The target was the gamma subunit of sarcosine oxidase from Hyphomicrobiales, or possibly one domain of it. Its binding site comprised an exposed β-strand, the helices beside it and several nearby loops.

Target sequence: MLQVLGAPAEVGKSGEIADKYGFSVRKNGPADRFWVADQPVSSGFLPEISAQWPELSVVDQSHGRVRIAIEGDAVEDVLAKGTGIDLANFEVGSATTTLIGHIATHITRIAPDRFELMVLRGFAESLWHDLETMIREFI

Starting 86-residue minibinder: MSKKNPIYIVEYDLNEKGEPQFRIYFFDKDGNLVAKVKYKEEDGKKFLHLEKTDGSKKKKFDPKPVEKFLPTYDELKEIAEEFLEE

This is the structural model for those sequences.
């Protein structure tokens, strides 16, 4: 995953670049986006992007952050146990940072029954265990 | 009430060499972890590792080589679901 930083106007327009290279865009703030893909980026990608769009700062977060997807009919109810977000009003495509338990987590609703969570690597194992507990307690 | 679909969690990760290492965890309708599938690349070779469990007994399978392409989320999920139906 990549983090894209810059002036809000330039970051807001960066979605066309992300689409061109096959990335999904996740909001993180007016000057901040994550670009996610299931495939690793090539070794020449960051130099190419930096040269072609010098108004953007692109940082590789693949080693610093972990992405976790969770899917199923009960997932909204499971997540509601651990977060203060009103998930019923959290539309598909929405993204925000919240606490799941005590862990700062970037959450995106990908589909009605599918969410993606992004956390700092140091918290990923703890988040996974929290999710497992929430699943067992709900069902 | 017990007609809800299974839950699965996909962890997208890299090893120390920057090679893809993805994990899928399958939970049944009762919230029990019933299987783990790990996709790993090591020196350009691609493998699937499968472990099934019934709560007290684990069954591990030999690593299965896969084609040269990294599976997408949907492909990895589909492959794993086929293993669980066997």

All structures were computed, and every change in affinity reflects a model's assessment of the predicted interface, not a measurement. In the starting design, the binder's first strand paired with the target's strand through backbone hydrogen bonds to Arg67, Ala69 and Glu71. Its second strand faced the target helix bearing Trp128, while a binder loop and helix lay near target Asp38 and Arg114. Each mutant was made from, and compared with, the running best, and all replacements were in the binder.

Replacing Ile9 with Leu, in the first strand, increased predicted affinity. Ile9 had touched target Ile70 and Leu131, and leucine also reached Ile68 and Trp128. Branching farther from the backbone probably let it fill this hydrophobic patch better. Binder Arg23 also gained a salt bridge to target Glu125. This mutant became the running best.

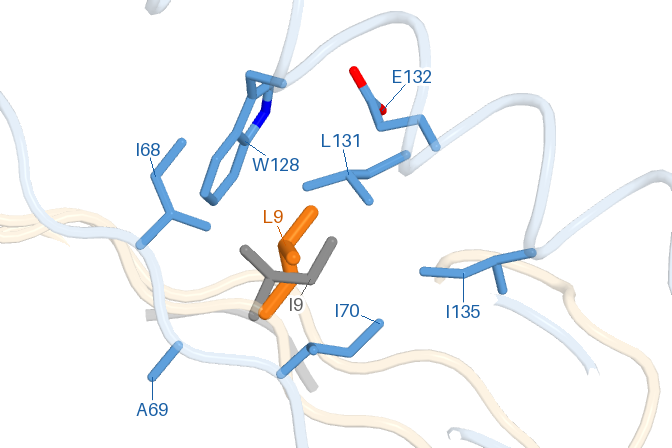
Ile9 to Leu, with the old side chain in gray, the new one in orange and target residues, including Ile68, Ile70, Trp128 and Leu131, in blue. Here and below, any dashes link polar atoms that lie close in one sampled model; the description keeps to bonds found in a majority of the models.

Ile7 to Val, in the same strand, left predicted affinity essentially unchanged. Valine retained the contacts with target Ile70 and Ile135 and added Ala74, although binder Asn5 lost its hydrogen bond to target Asp73. A smaller hydrophobic residue appeared sufficient, but it was not adopted.

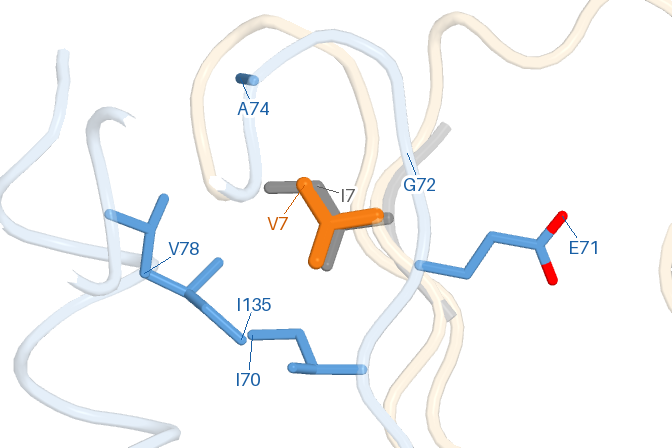
Ile7 to Val, near target Ile70, Ala74 and Ile135.

Glu11 to Asp together with Tyr73 to Arg made no appreciable difference to predicted affinity. The shorter Asp11 lost contact with target Val66 and Ile68 while remaining near the like charge of Glu125. In the binder's helix, Arg73 formed a salt bridge with target Glu71 but lay close to the positive Arg114, so attraction and repulsion may have cancelled. Neither replacement was kept.

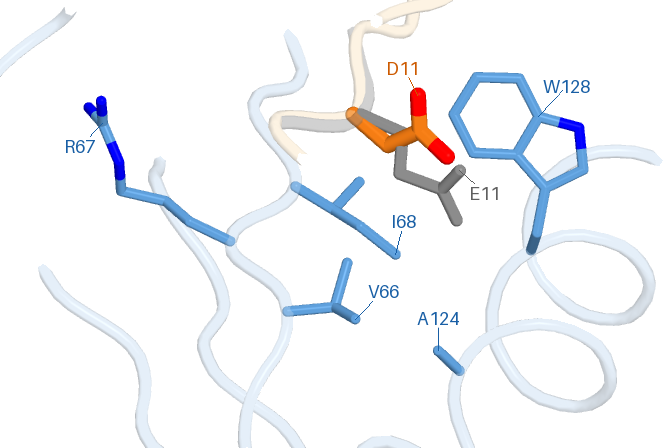
Glu11 to Asp, near target Val66, Ile68 and Trp128.

A mutant combining Leu9 to Ile, Arg23 to Leu and Asp30 to Val had decreased predicted affinity and was discarded. Of leucine's hydrophobic partners on the target, Ile9 retained only Ile70. In the second strand, Leu23 lost arginine's salt bridge to target Glu125 and its contact with Trp128. Loop residue 30 only grazed target Ile139 in either form. The reversal at position 9 probably contributed, given its earlier effect alone, while the cost of losing Arg23 remained unresolved.

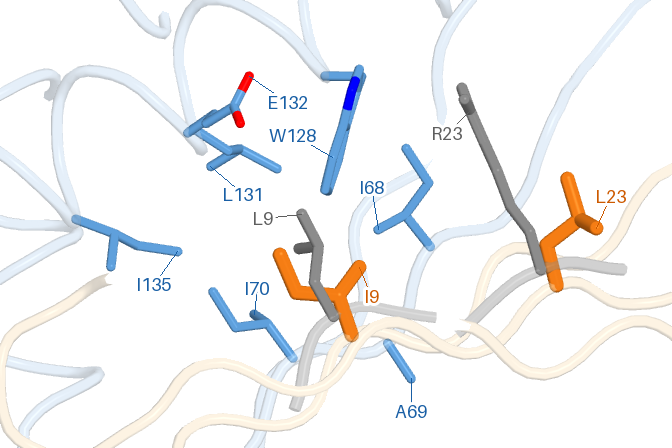
Leu9 to Ile and Arg23 to Leu, with target Ile68, Ile70, Trp128 and Leu131.

With Val10 to Met, Lys29 to Arg and Phe69 to His, predicted affinity increased. Met10 preserved the backbone pairing with target Ala69. In the binder's loops, Arg29 only brushed target Ile139, and His69 largely gave up phenylalanine's contacts with target Asp38, Gln39 and Pro40. These changes did not explain the gain, but new contacts nearby might: binder Leu70 met target Gln39, Tyr73 made a backbone hydrogen bond to target Asp38, and Asp74 formed a salt bridge with target Arg114. No single replacement could be credited, and all three entered the running best.

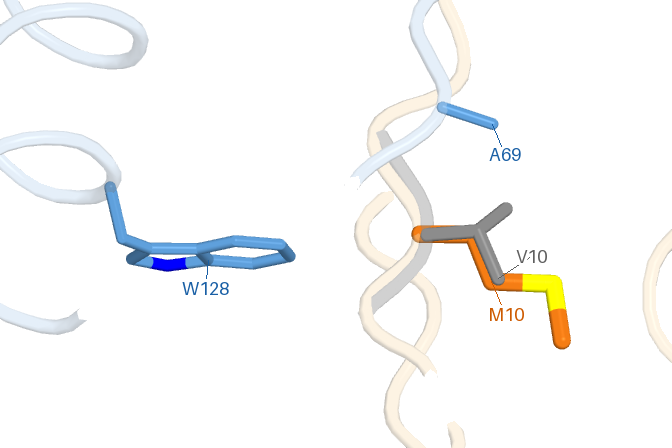
Val10 to Met, with target Ala69 and Trp128.

Changing Asp30 to Arg had no clear effect on predicted affinity. This loop residue went from grazing target Ile139 to grazing Arg136 and Phe138, and was probably too peripheral for its charge to matter. Asp30 was retained.

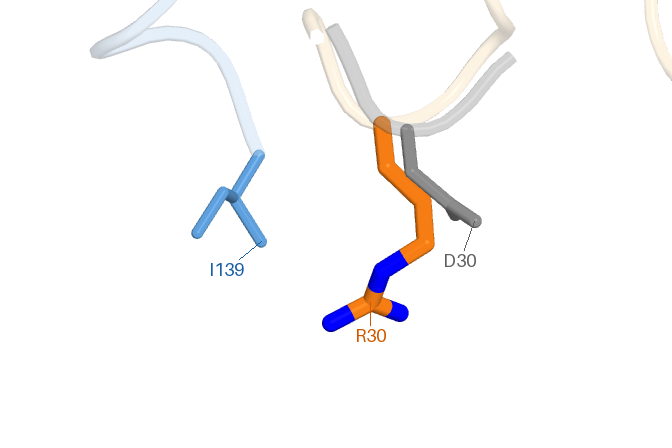
Asp30 to Arg, beside target Ile139.

Predicted affinity held steady when Asp74, in the binder's helix, was replaced with Met. The salt bridge to target Arg114 disappeared, and methionine found no lasting partner. That ion pair therefore seemed dispensable, as solvent-exposed ones often are. The running best stayed the same.

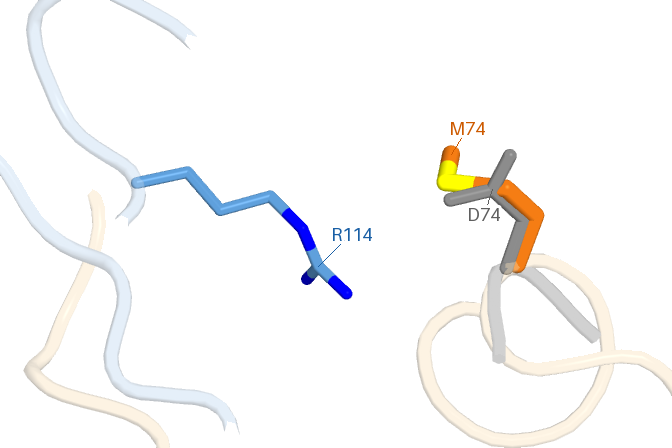
Asp74 to Met, beside target Arg114.

Pairing Glu11 to Met with Phe27 to Gln decreased predicted affinity. Met11 kept glutamate's contacts with target Val66, Ile68 and Trp128 without placing a negative charge near Glu125. In the second strand, however, Phe27 had rested against target Glu132 and Ile135, which glutamine scarcely reached. Loss of this aromatic cover was the likelier cause, though it was not tested alone. The mutant was set aside.

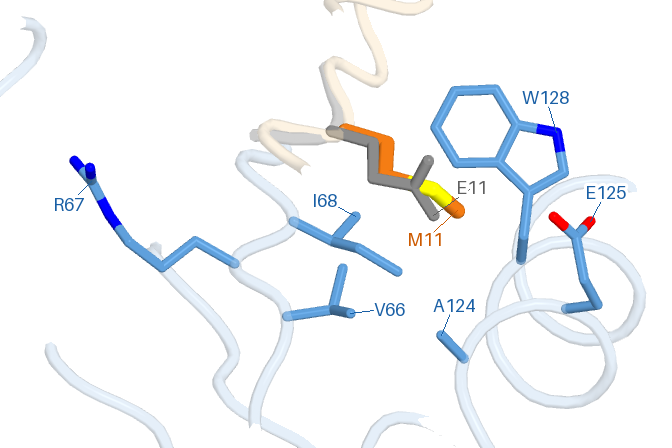
Glu11 to Met, with target Val66, Ile68, Glu125 and Trp128.

Tyr73 to Ile produced little change in predicted affinity and was not carried forward. Isoleucine kept the backbone hydrogen bond to target Asp38 but lost tyrosine's contacts with Ala69 and Arg114 and its hydrogen bond to Glu71. Binder Tyr12 gained a hydrogen bond to target Arg114, which may have compensated.

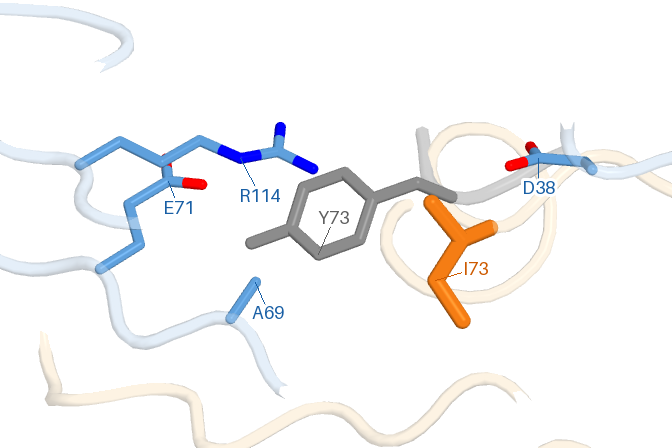
Tyr73 to Ile, with target Asp38, Ala69, Glu71 and Arg114.

Predicted affinity decreased for the combination of Pro6 to Thr, Tyr12 to Met and Asp13 to Gly. Loop residue 6 remained at the margin of the site. In the first strand, Met12 kept the backbone pairing with target Arg67 but lost contact with Asp38, and Gly13 lost both the contact with target Val66 and the salt bridge to Arg121. Glycine's flexibility may also have loosened the strand. The individual effects could not be separated, and none of these replacements was kept.

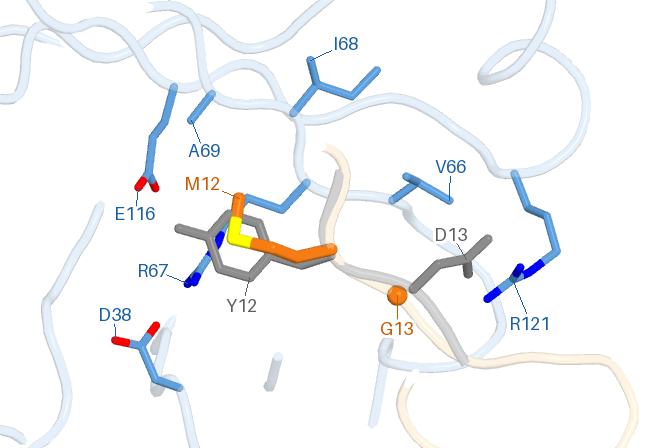
Tyr12 to Met and Asp13 to Gly, with target Asp38, Val66, Arg67 and Arg121.

Pro6 to Asp with Tyr73 to Trp left predicted affinity about level. Asp6, like proline, made only glancing contact with the target near Glu71 and Gly72. Trp73 still lay against target Ala69 and Arg114 but lacked the hydrogen bonds to Asp38 and Glu71, again suggesting a permissive position. The running best was retained.

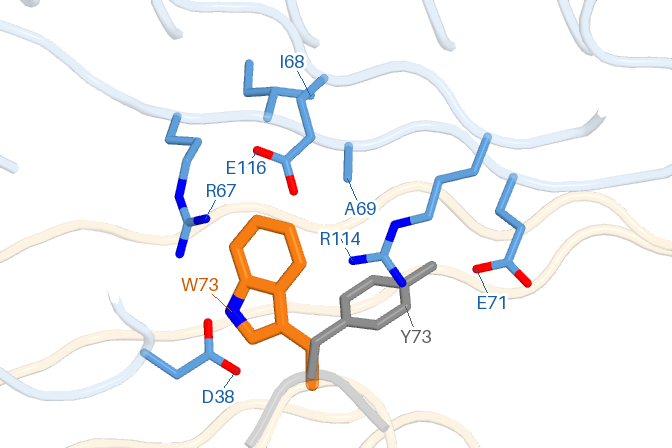
Tyr73 to Trp, with target Asp38, Ala69, Glu71 and Arg114.

Replacing Leu9 with Arg sharply decreased predicted affinity. Arginine still touched target Trp128 and Leu131, and hydrogen-bonded to the Trp128 backbone, but lost Ile68 and Ile70. The binder's hydrogen bonds to target Asp38 and Asp73 were also lost. One new polar bond probably could not offset placing a charge in a hydrophobic patch. Leu9 was kept.

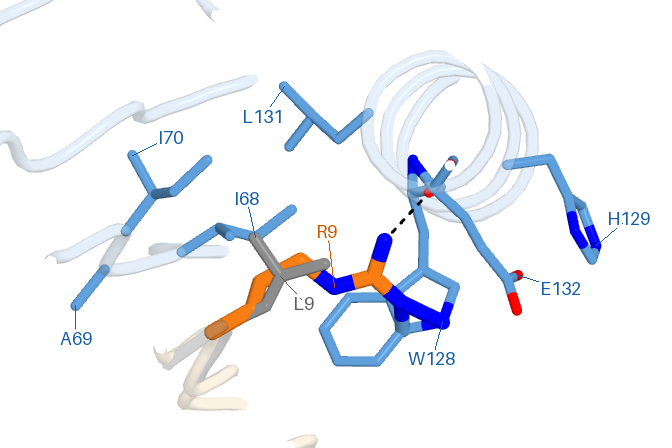
Leu9 to Arg, among target Ile68, Ile70, Trp128 and Leu131.

Leu9 to Ser combined with Lys77 to Glu gave a large decrease in predicted affinity. The mutant could not be placed reliably on the target, so its contacts were unknown. A small polar serine would be expected to leave leucine's hydrophobic patch unfilled, while Glu77, in the binder's helix, would exchange a salt bridge with target Glu71 for repulsion. Either or both could have been responsible, and neither was adopted.

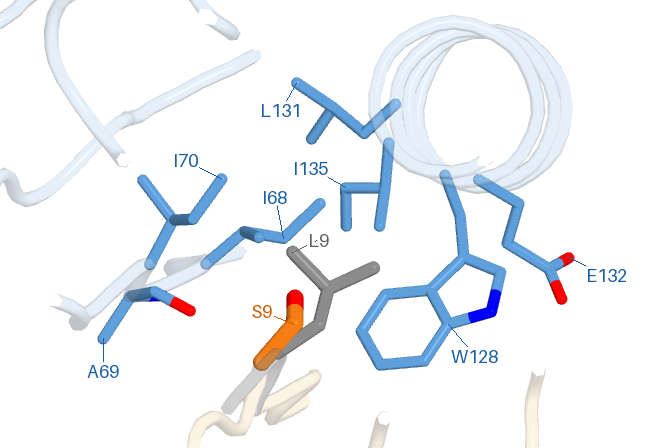
Leu9 to Ser, laid onto the earlier design's pose, with target Ile68, Ile70, Trp128 and Leu131.

Glu11 to Met, this time with Leu70 to Thr, increased predicted affinity. Met11 lay against target Val66, Ile68 and Trp128, additionally reached Ala124, and removed the like-charge pairing with Glu125. An uncharged, flexible chain plausibly suited this mostly nonpolar surface. Loop residue Thr70 kept the backbone hydrogen bond to target Gln39, while its packing shifted from Gln39 to Pro40. Neither replacement was isolated, but the result strengthened the suspicion that Gln27 had caused the earlier decrease with Met11. Both were carried into the new running best.

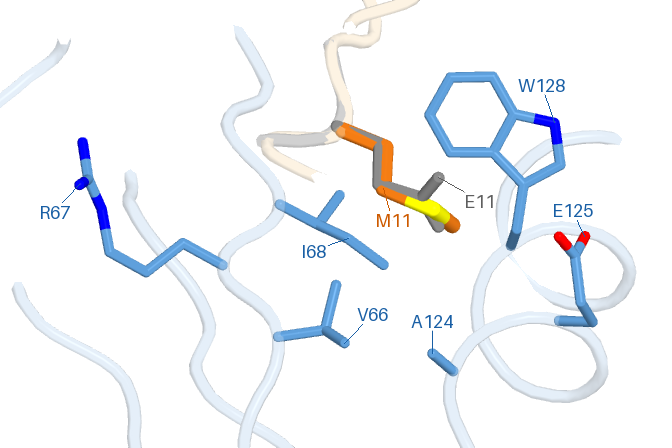
Glu11 to Met, with target Val66, Ile68, Ala124, Glu125 and Trp128.

The combination of Leu14 to Glu, Tyr25 to His and Thr72 to Ser scarcely altered predicted affinity. In the binder's strands, Glu14 stayed against target Ser62 and added a hydrogen bond to His63, while His25 stayed against target Trp128 and traded packing for a hydrogen bond at Glu132. Ser72 still touched target Asp38. The new bonds may merely have replaced bonds to water, and the mutant was not kept.

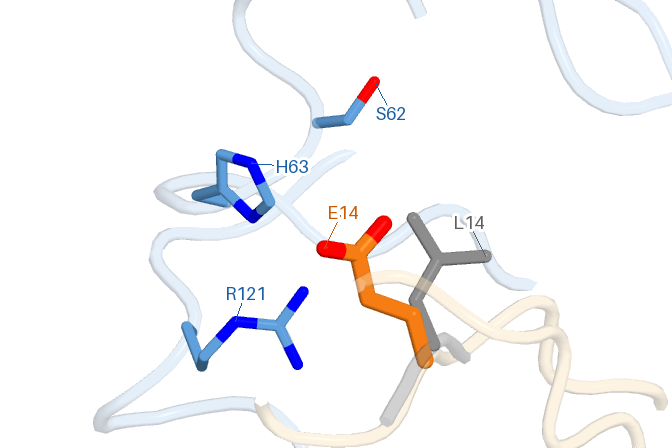
Leu14 to Glu, near target Ser62 and His63.

Thr72 to Ser on its own was likewise neutral for predicted affinity. Both residues touched target Asp38 from the binder's loop, suggesting that threonine's methyl group added little. Thr72 remained.

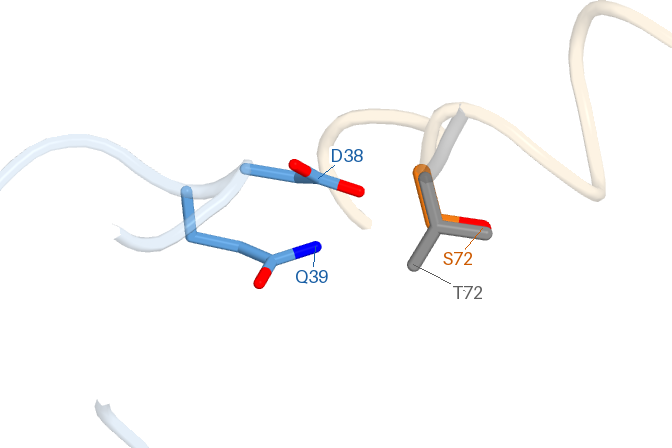
Thr72 to Ser, beside target Asp38 and Gln39.

Ile7 to Met with Leu14 to Glu brought no evident change in predicted affinity and was not adopted. Methionine kept the contacts with target Ile70, Val75 and Ile135 and extended to Glu71, Gly72, Ala74 and Val78, while Glu14 again hydrogen-bonded to target His63. Broader contact thus gave no net benefit, perhaps because isoleucine already covered the useful surface.

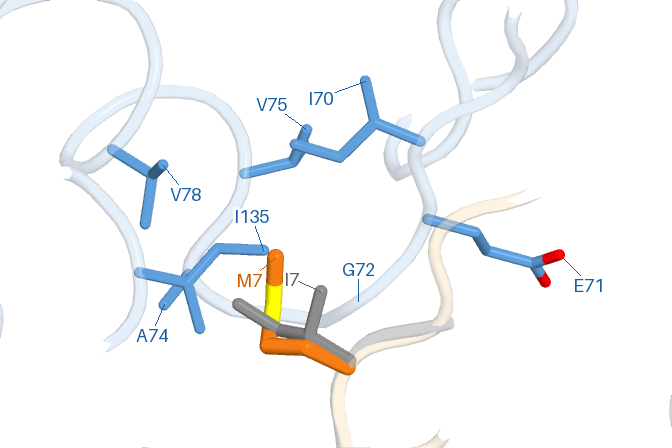
Ile7 to Met, among target Ile70, Ala74, Val75, Val78 and Ile135.

The best design overall carried Ile9 to Leu, Val10 to Met, Glu11 to Met, Lys29 to Arg, Phe69 to His and Leu70 to Thr. Its interface was modelled with confidence, and its predicted affinity was far higher than that of the starting design.

Final sequence: MSKKNPIYLMMYDLNEKGEPQFRIYFFDRDGNLVAKVKYKEEDGKKFLHLEKTDGSKKKKFDPKPVEKHTPTYDELKEIAEEFLEE

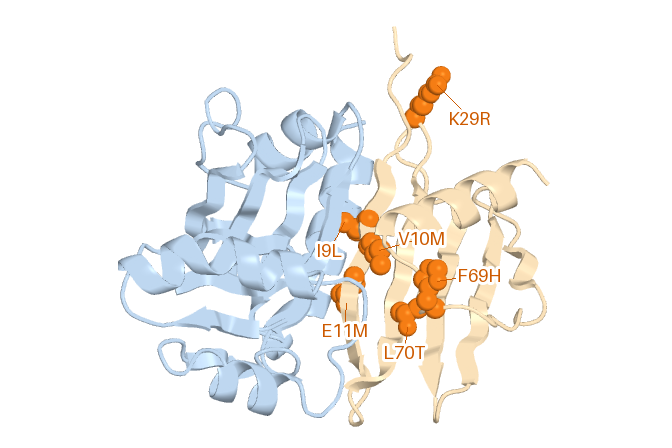
The final complex, with the target in pale blue, the binder in pale orange and side chains that differ from the start as orange spheres.

Overall, the predictions favored a binder strand paired with target Arg67, Ala69 and Glu71, presenting hydrophobic side chains to the surface between that strand and the Trp128 helix. Binder position 9 had the clearest preference, with leucine better than isoleucine and far better than arginine. Position 7 accepted isoleucine, valine or methionine. Evidence from combined replacements supported methionine at 11, an aromatic residue at 27 against target Ile135, and retention of Tyr12 and of the salt bridges from binder Asp13, Arg23 and Lys77 to target Arg121, Glu125 and Glu71, respectively. Binder positions 14, 25, 30, 72, 73 and 74 tolerated the changes tried, and added polar bonds there brought no evident gain. The main thing to avoid was a charged or polar residue at position 9, followed, less certainly, by glutamine at 27, glycine at 13 and a negative charge at 77.